# Nanobody design review: a GlcG/HbpS family heme-binding protein

The target is a GlcG/HbpS family heme-binding protein from Pseudomonadota.

Target sequence: MMIEHEALYDLIAPYLDRQKAAAAPIAVAICDGHGDLLFFLRMPSVSLHSGVLAQNKAYTAARDRQATQAIGEWSRQSGRMLSYWSDPRFTGFAGGVPLWLQGQVVAAVGISGLSEAQDHELASEIISVLGTYLNR

Starting nanobody, numbered sequentially rather than by an antibody scheme: QVQLVESGGGLVQAGGSLRLSCTASGRTSSIIASAWFRQAPGKEREFLATVDWKSGITYYMDSVKGRFTISRDKGKNTVYLQMDSLKPEDTAVYYCTANEIIGEFIIYWGQGTQVTVSS

Predicted starting complex, target first:
């Protein structure tokens, strides 16, 4: 996935501004389809572990090619632990969402600092505007 | 499935204004964002602007920033493109899109509406 850094910042900045205005700080991570980090920001008042978790959510969504919400649901339903994947970065906490374009995952977004449902929703909003931009 | 219908295209003099509408029908509850694209004869399709349905947050390409305004009306399932200070270079077929995420990123396209700007 190729995107200019300025465009990436411009797409994300309004969402960061919304969270700041709402006093609902987040960490956000965006990675490519391989899980390599492209963008990370942790708002100052969000916990340090939320920064690590946002990155791991993006990484997990990219490498497993599905939302981390679905992985968490699988773990609960099967009774199997995520450690079975042999990747210590994997997480089943919702908030990681992959971007699929033309049958391939080309990016993923990870959000931490809100409820799991809110993290997933915000990640989905960012993925939608990113996917639209990448269809240019 | 989501169907999109553009309207409001036509002939306008340079310097004029035009407002495009795009109405979504079908299973619209999963739409997350909408956008406008255009394609002039002999040119590649060009992304113009996008709007987040929930928040109303927008993003514009530099080519139209300050002249075009994207907006949405959630109650009418409609996205608008207000085009001001039109130039002959804005002559194109204009397409709206909507997207959703149901496992995959899915983008729907309208059939397009012609905008012609005369000098």
């Amino acid at each position: 996935m190729m995107i200019e850094h300025e465009a990436l910042y411009d797409l994300i900045a309004p969402y960061l501004d919304r969270q700041k205005a709402a006093a609902a700080p987040i960490a956000v991570a965006i990675c490519d389809g391989h899980g390599d980090l492209l963008f990370f920001l942790r708002m100052p008042s969000v916990s340090l572990h939320s920064g690590v978790l946002a990155q791991n959510k993006a990484y997990t969504a990219a490498r497993d090619r599905q939302a981390t919400q679905a992985i968490g649901e699988w773990s609960r339903q099967s009774g199997r632990m995520l450690s079975y994947w042999s990747d210590p970065r994997f997480t089943g906490f919702a908030g990681g969402v992959p971007l699929w374009l033309q049958g391939q995952v080309v990016a993923a977004v990870g959000i931490s600092g809100l409820s799991e449902a809110q993290d997933h929703e915000l990640a989905s909003e960012i993925i939608s505007v990113l996917g639209t931009y990448l269809n240019r | 499935q989501v169907q999109l219908v553009e309207s409001g295209g036509g002939l306008v003099q340079a310097g004029g204004s035009l407002r495009l509408s795009c109405t979504a029908s079908g299973r619209t509850s999963s739409i997350i964002a909408s956008a406008w694209f255009r394609q002039a004869p002999g040119k590649e399709r060009e992304f113009l602007a996008t709007v987040d349905w929930k928040s109303g947050i927008t993003y514009y390409m530099d080519s139209v920033k300050g002249r075009f305004t994207i907006s949405r009306d959630k109650g009418k399932n409609t996205v608008y493109l207000q085009m001001d200070s039109l130039k002959p270079e804005d002559t194109a077929v204009y397409y709206c899109t909507a997207n959703e995420i149901i496992g995959e990123f899915i983008i729907y396209w309208g059939q397009g509406t012609q905008v012609t700007v005369s000098s």

All structures and binding changes described here are computed predictions, not measurements.

## 1. I57→Y

The CDR2 substitution I57→Y gives a large predicted loss, and the starting design remains the current lead. The original isoleucine rests against target P14 and Y15. With tyrosine, the complex cannot be modelled reliably, so there are no new contacts to interpret. A bulky ring may be hard to fit against this helix.

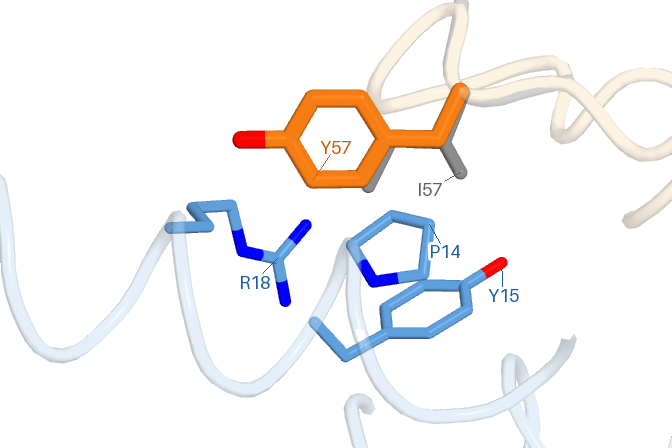
I57→Y near target P14, Y15 and R18, with the old side chain in gray, the new one in orange and target residues in blue. Each close-up shows one of several predicted models, with close polar atoms joined by dashes; the discussion ignores those that don't recur across predictions.

## 2. D52→T

D52→T, also in CDR2, brings a predicted gain and becomes the current lead. Aspartate hydrogen-bonds to target Y15 but holds its negative charge close to target E125. Threonine gives up the Y15 contact and hydrogen-bonds to E125 instead, while binder S55 gains hydrogen bonds to target R18 and E125. Relief of charge repulsion is the likely benefit.

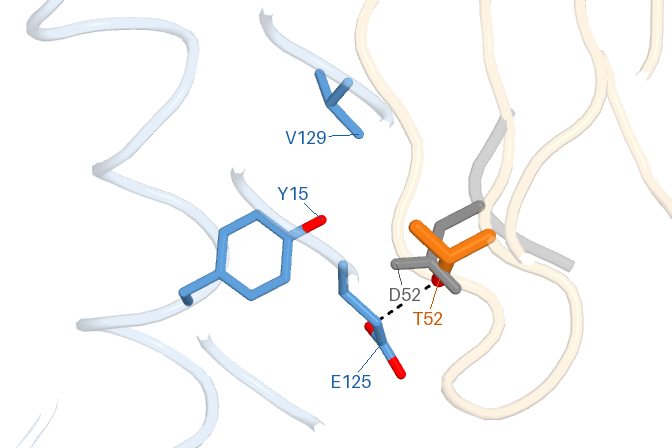
D52→T beside target Y15, E125 and V129.

## 3. E100→K

In CDR3, E100→K leaves predicted binding about the same and is not kept. Neither side chain makes a lasting contact with the target, which probably explains why reversing the charge matters so little. Neighboring binder N99 loses its hydrogen bond to the backbone of target S128 at no evident cost.

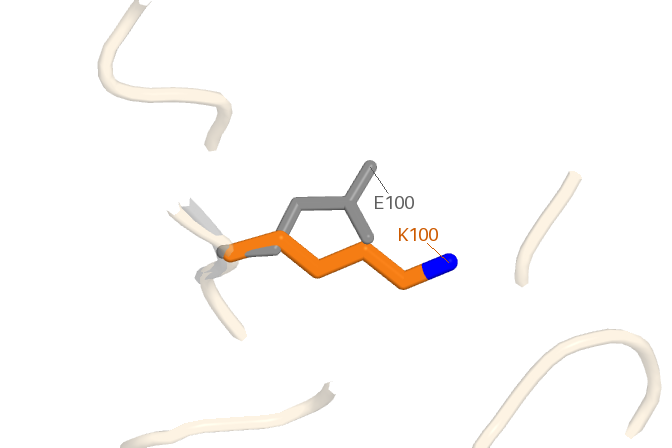
E100→K, with no target residue close enough to draw.

## 4. T50→L

T50→L in CDR2 is roughly neutral in the prediction, so threonine stays. Leucine keeps the contact with target V129 and extends to T132. However, binder I32 loses touch with target S124, and binder M61 with target Y133, so the extra reach may be offset elsewhere.

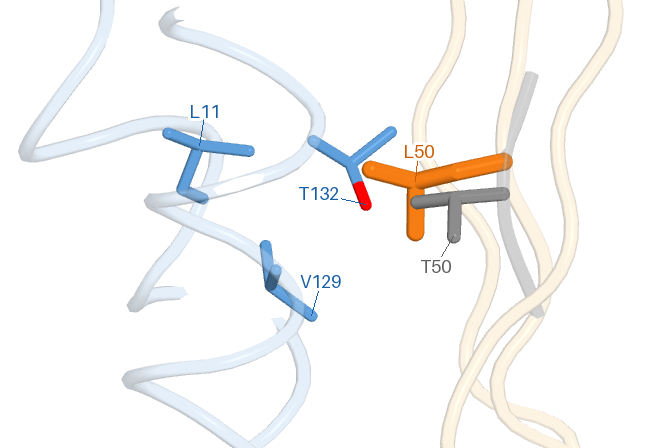
T50→L with target L11, V129 and T132.

## 5. I101→G

A predicted loss follows I101→G in CDR3, and the variant is dropped. Isoleucine lies against S124 and I127 on a target helix, whereas glycine only grazes the area. New hydrogen bonds from the backbones of binder S55 and F105 do not compensate. Removing the side chain probably sacrifices useful hydrophobic packing and may also loosen the loop.

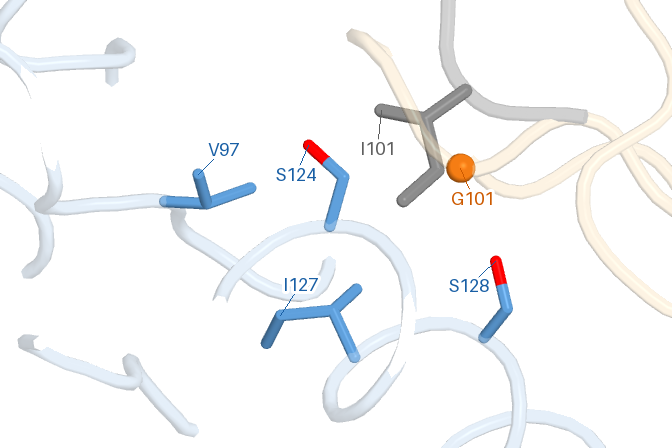
I101→G near target V97, S124, I127 and S128.

## 6. I57→F

I57→F in CDR2 produces a predicted loss, leaving the current lead in place. Phenylalanine retains target P14 and Y15 and also reaches V129. Other binder residues gain contacts too, although binder Y59 leaves target Y133. The contacts do not readily explain the loss, but together with the tyrosine variant it suggests that aromatic rings fit poorly here.

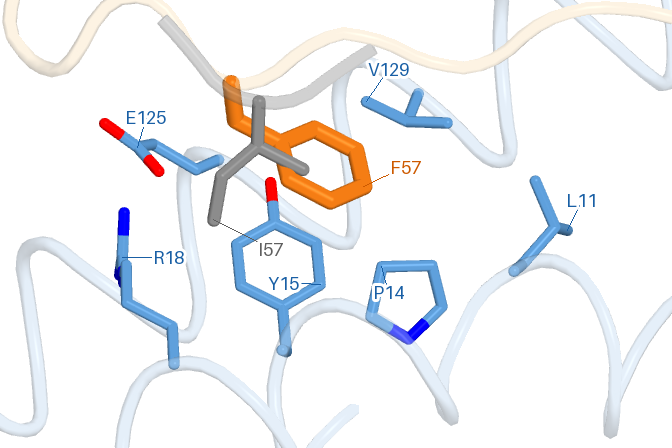
I57→F among target L11, P14, Y15, R18, E125 and V129.

## 7. F105→T

With F105→T in CDR3, the predicted loss is large and the substitution is discarded. Phenylalanine spans L99 and L101 on a target strand and S128 and G131 on the adjacent helix. Threonine only brushes this region, and a new backbone hydrogen bond from binder G103 to target W100 does not make up for it. The patch seems to need a broad nonpolar side chain.

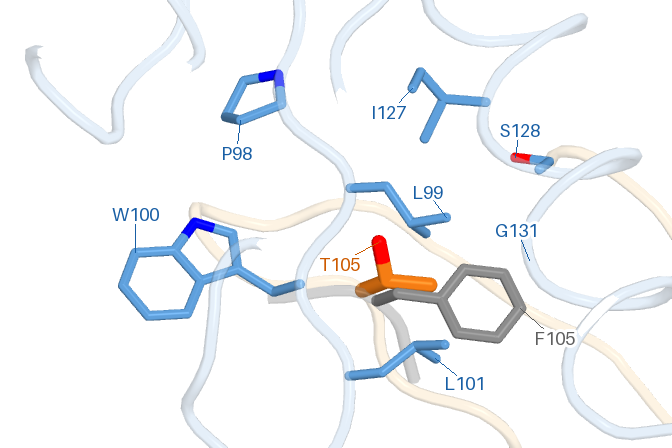
F105→T near target L99, W100, L101, I127, S128 and G131.

## 8. F105→D

F105→D at the same CDR3 position leads to a large predicted loss, so phenylalanine stays. Aspartate makes only glancing contact with target L99, W100 and G131, and binder N99 stops packing against target S128. A charge is poorly suited to this largely nonpolar patch, but since neutral threonine also fares badly, the missing ring is the simpler explanation.

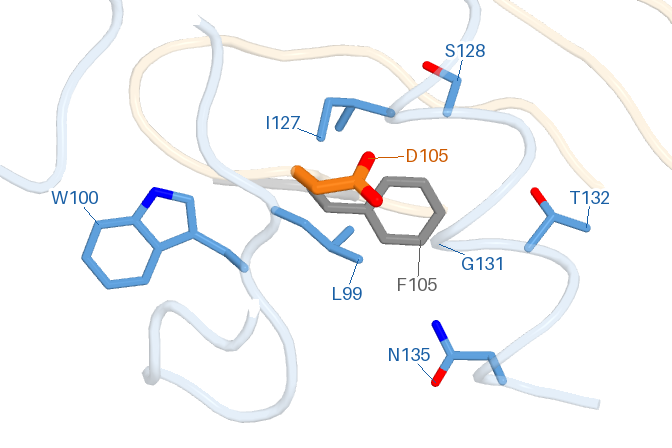
F105→D near target L99, W100, S128 and G131.

## 9. A33→L

The CDR1 substitution A33→L yields a large predicted gain and joins T52 in the current lead. Alanine scarcely reaches target S128, while leucine sits against S128, V129 and T132, apparently filling vacant space along the helix.

The surrounding contacts shift as well. Binder F37, F47 and T52 now meet target R136, L11 and Y15, respectively. Binder Y59 and M61 leave target Y133, and binder S55 loses its hydrogen bond to target R18.

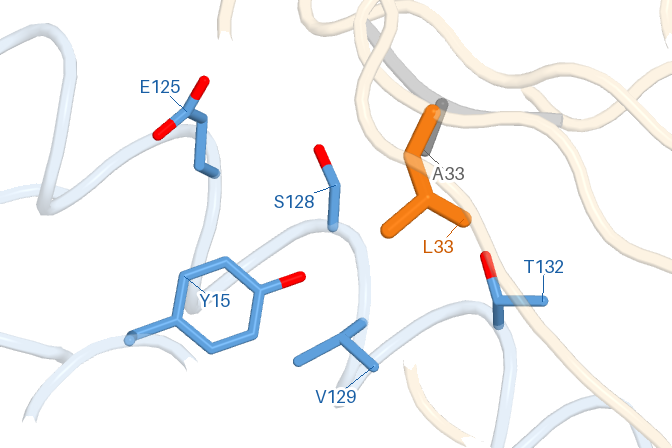
A33→L with target Y15, E125, S128, V129 and T132.

## 10. N99→H

N99→H in CDR3 causes a large predicted loss and is not carried forward. Asparagine packs against and hydrogen-bonds to target S128, whereas histidine moves both interactions to T132. Binder L33 loses its own contact with T132, and binder F37 and F47 lose target R136 and L11. The larger ring may crowd the surface that L33 occupies.

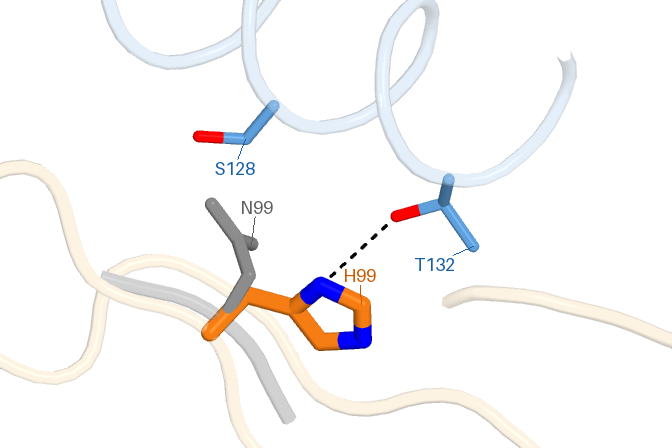
N99→H beside target S128 and T132.

## 11. I101→S

For I101→S in CDR3, the result is a large predicted loss, and isoleucine is retained. Serine gives up target I127 and hardly touches S124. Binder F47, T50 and T52 also lose packing contacts. As with glycine, the likely problem is too little nonpolar bulk to cover this stretch of helix.

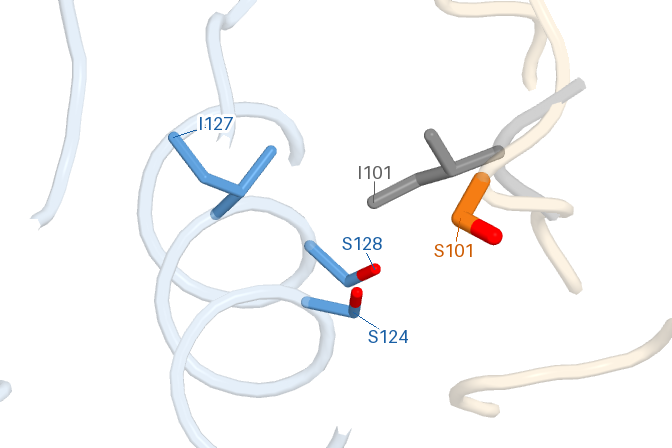
I101→S near target S124, I127 and S128.

## 12. I57→T

I57→T in CDR2 makes little predicted difference, and the current lead stands. Isoleucine now contacts target P14, Y15 and R18. Threonine keeps the first two and hydrogen-bonds to R18, while binder S55 switches its hydrogen bond from target E125 to R18. Given the aromatic variants, a compact, branched shape seems to matter more here than polarity.

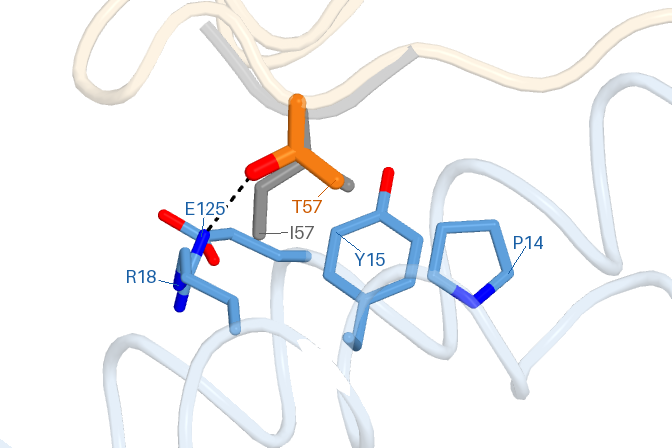
I57→T with target P14, Y15, R18 and E125.

## 13. E104→V

Predicted binding is essentially unchanged by E104→V in CDR3, which is not adopted. Glutamate and valine both rest against target W100, and no other contacts change. Either side chain can offer some aliphatic surface to the tryptophan, so the negative charge appears dispensable.

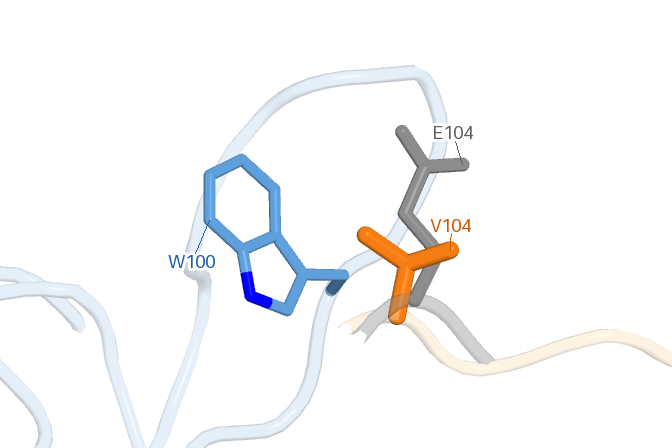
E104→V beside target W100.

## 14. I107→D

I107→D in CDR3 registers a predicted loss and is set aside. Isoleucine packs against target T132 and N135 near the end of the helix, while aspartate just skims N135. Binder framework residue R45 also loses its hydrogen bond to the N135 backbone. A short, charged side chain probably cannot supply the packing that holds this edge together.

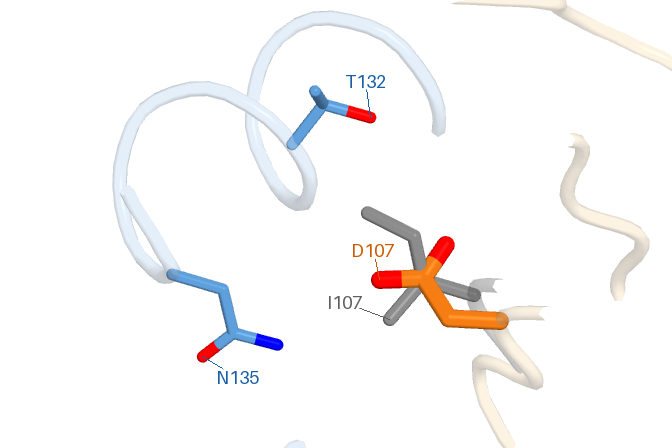
I107→D near target T132 and N135.

## 15. T52→S

The CDR2 variant T52→S comes out about level in the prediction, so the current lead is unchanged. Threonine packs against target Y15 and E125 in this background, whereas serine hydrogen-bonds to both. Binder T50 loses contact with target V129. Either small, neutral hydroxyl side chain seems to suit this polar site.

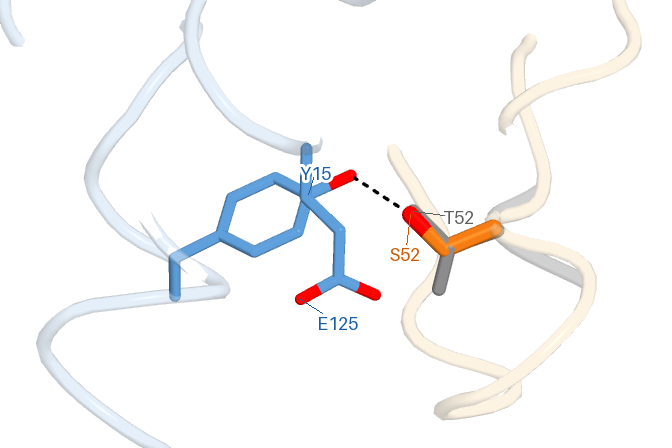
T52→S beside target Y15 and E125.

## 16. T52→I

T52→I in CDR2 results in a predicted loss and is not kept. Isoleucine still touches target E125 but leaves Y15, and binder I32, F47 and T50 lose target S124, L11 and V129, respectively. Removing the original charge is apparently not the whole story: a small size, a hydroxyl or both seem to help beside the glutamate.

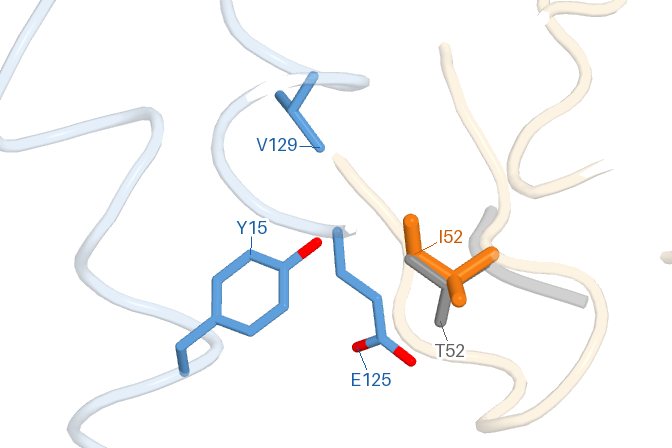
T52→I with target Y15, E125 and V129.

## 17. S55→Q

S55→Q in CDR2 has no clear predicted effect, and serine stays. Glutamine preserves the hydrogen bond to target E125, packs against target R18 and hydrogen-bonds to it through both side chain and backbone. The added contacts may be offset by the cost of immobilizing a longer side chain and displacing water.

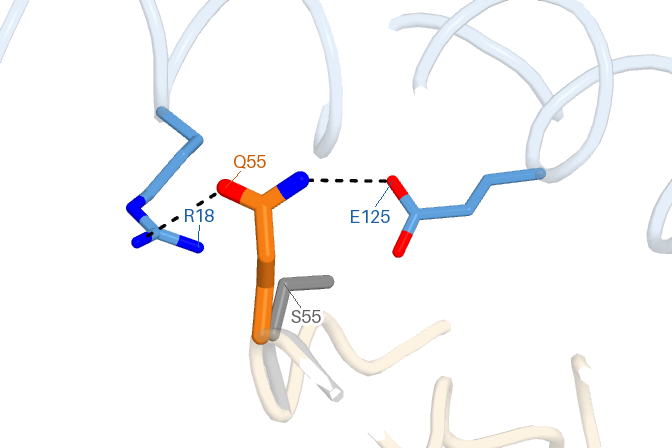
S55→Q beside target R18 and E125.

## 18. T50→V

T50→V in CDR2 incurs a large predicted loss, and the current lead holds. Threonine touches target V129, but valine makes no persistent target contact, and binder F47 and T52 lose target L11 and Y15. The contacts do not fully explain so large an effect from a side chain of similar size. Leucine was tolerated before L33 was introduced, so a general need for the hydroxyl is not established.

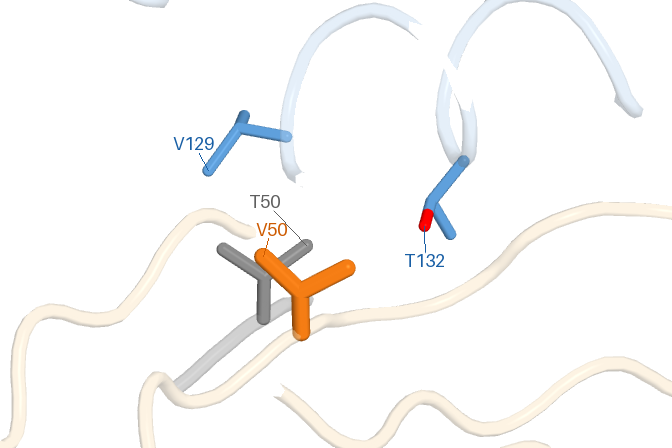
T50→V near target V129 and T132.

## The final design

The best design carries A33→L + D52→T, a large predicted gain over the start, and its interface is modelled with confidence.

Final sequence: QVQLVESGGGLVQAGGSLRLSCTASGRTSSIILSAWFRQAPGKEREFLATVTWKSGITYYMDSVKGRFTISRDKGKNTVYLQMDSLKPEDTAVYYCTANEIIGEFIIYWGQGTQVTVSS

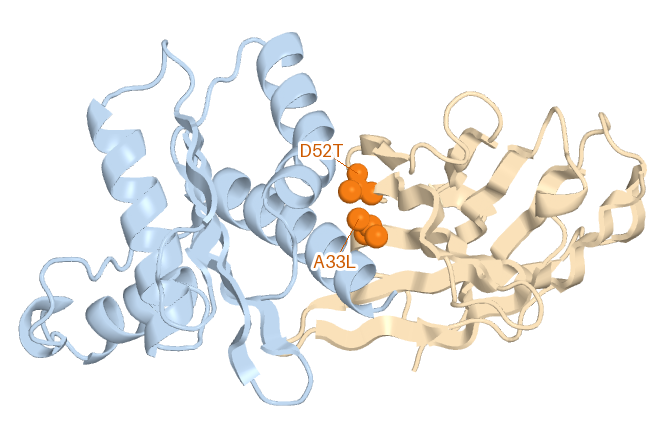
The final complex, with the target in pale blue, the binder in pale orange and the side chains that differ from the start as orange spheres.

## What the predictions favor

The predictions favor close, mostly nonpolar packing along the target helix from S124 to N135. Binder L33 covers target S128, V129 and T132, binder I101 covers S124 and I127, and binder I107 covers T132 and N135. The ring of binder F105 connects that helix to target L99. Small or short polar replacements at 101, 105 and 107 all bring predicted losses. Within this surface, binder position 99 favors asparagine, hydrogen-bonded to target S128, over the bulkier histidine.

Beside target Y15 and E125, binder position 52 favors threonine or serine over an acidic or larger hydrophobic residue. Against target P14 and Y15, binder position 57 accepts isoleucine or threonine but disfavors phenylalanine and tyrosine. Position 50 is safest left as threonine when L33 is present.

Binder positions 55, 100 and 104 each tolerate the substitution tried, without a predicted gain. Binder I32, the framework contacts of F37, R45 and F47, and the salt bridge from K54 to target E121 belong to the final interface but were not varied. Overall, the predictions favor filling space along the target helix, keeping negative charge away from target E125 and preserving the hydrophobic contacts of CDR3.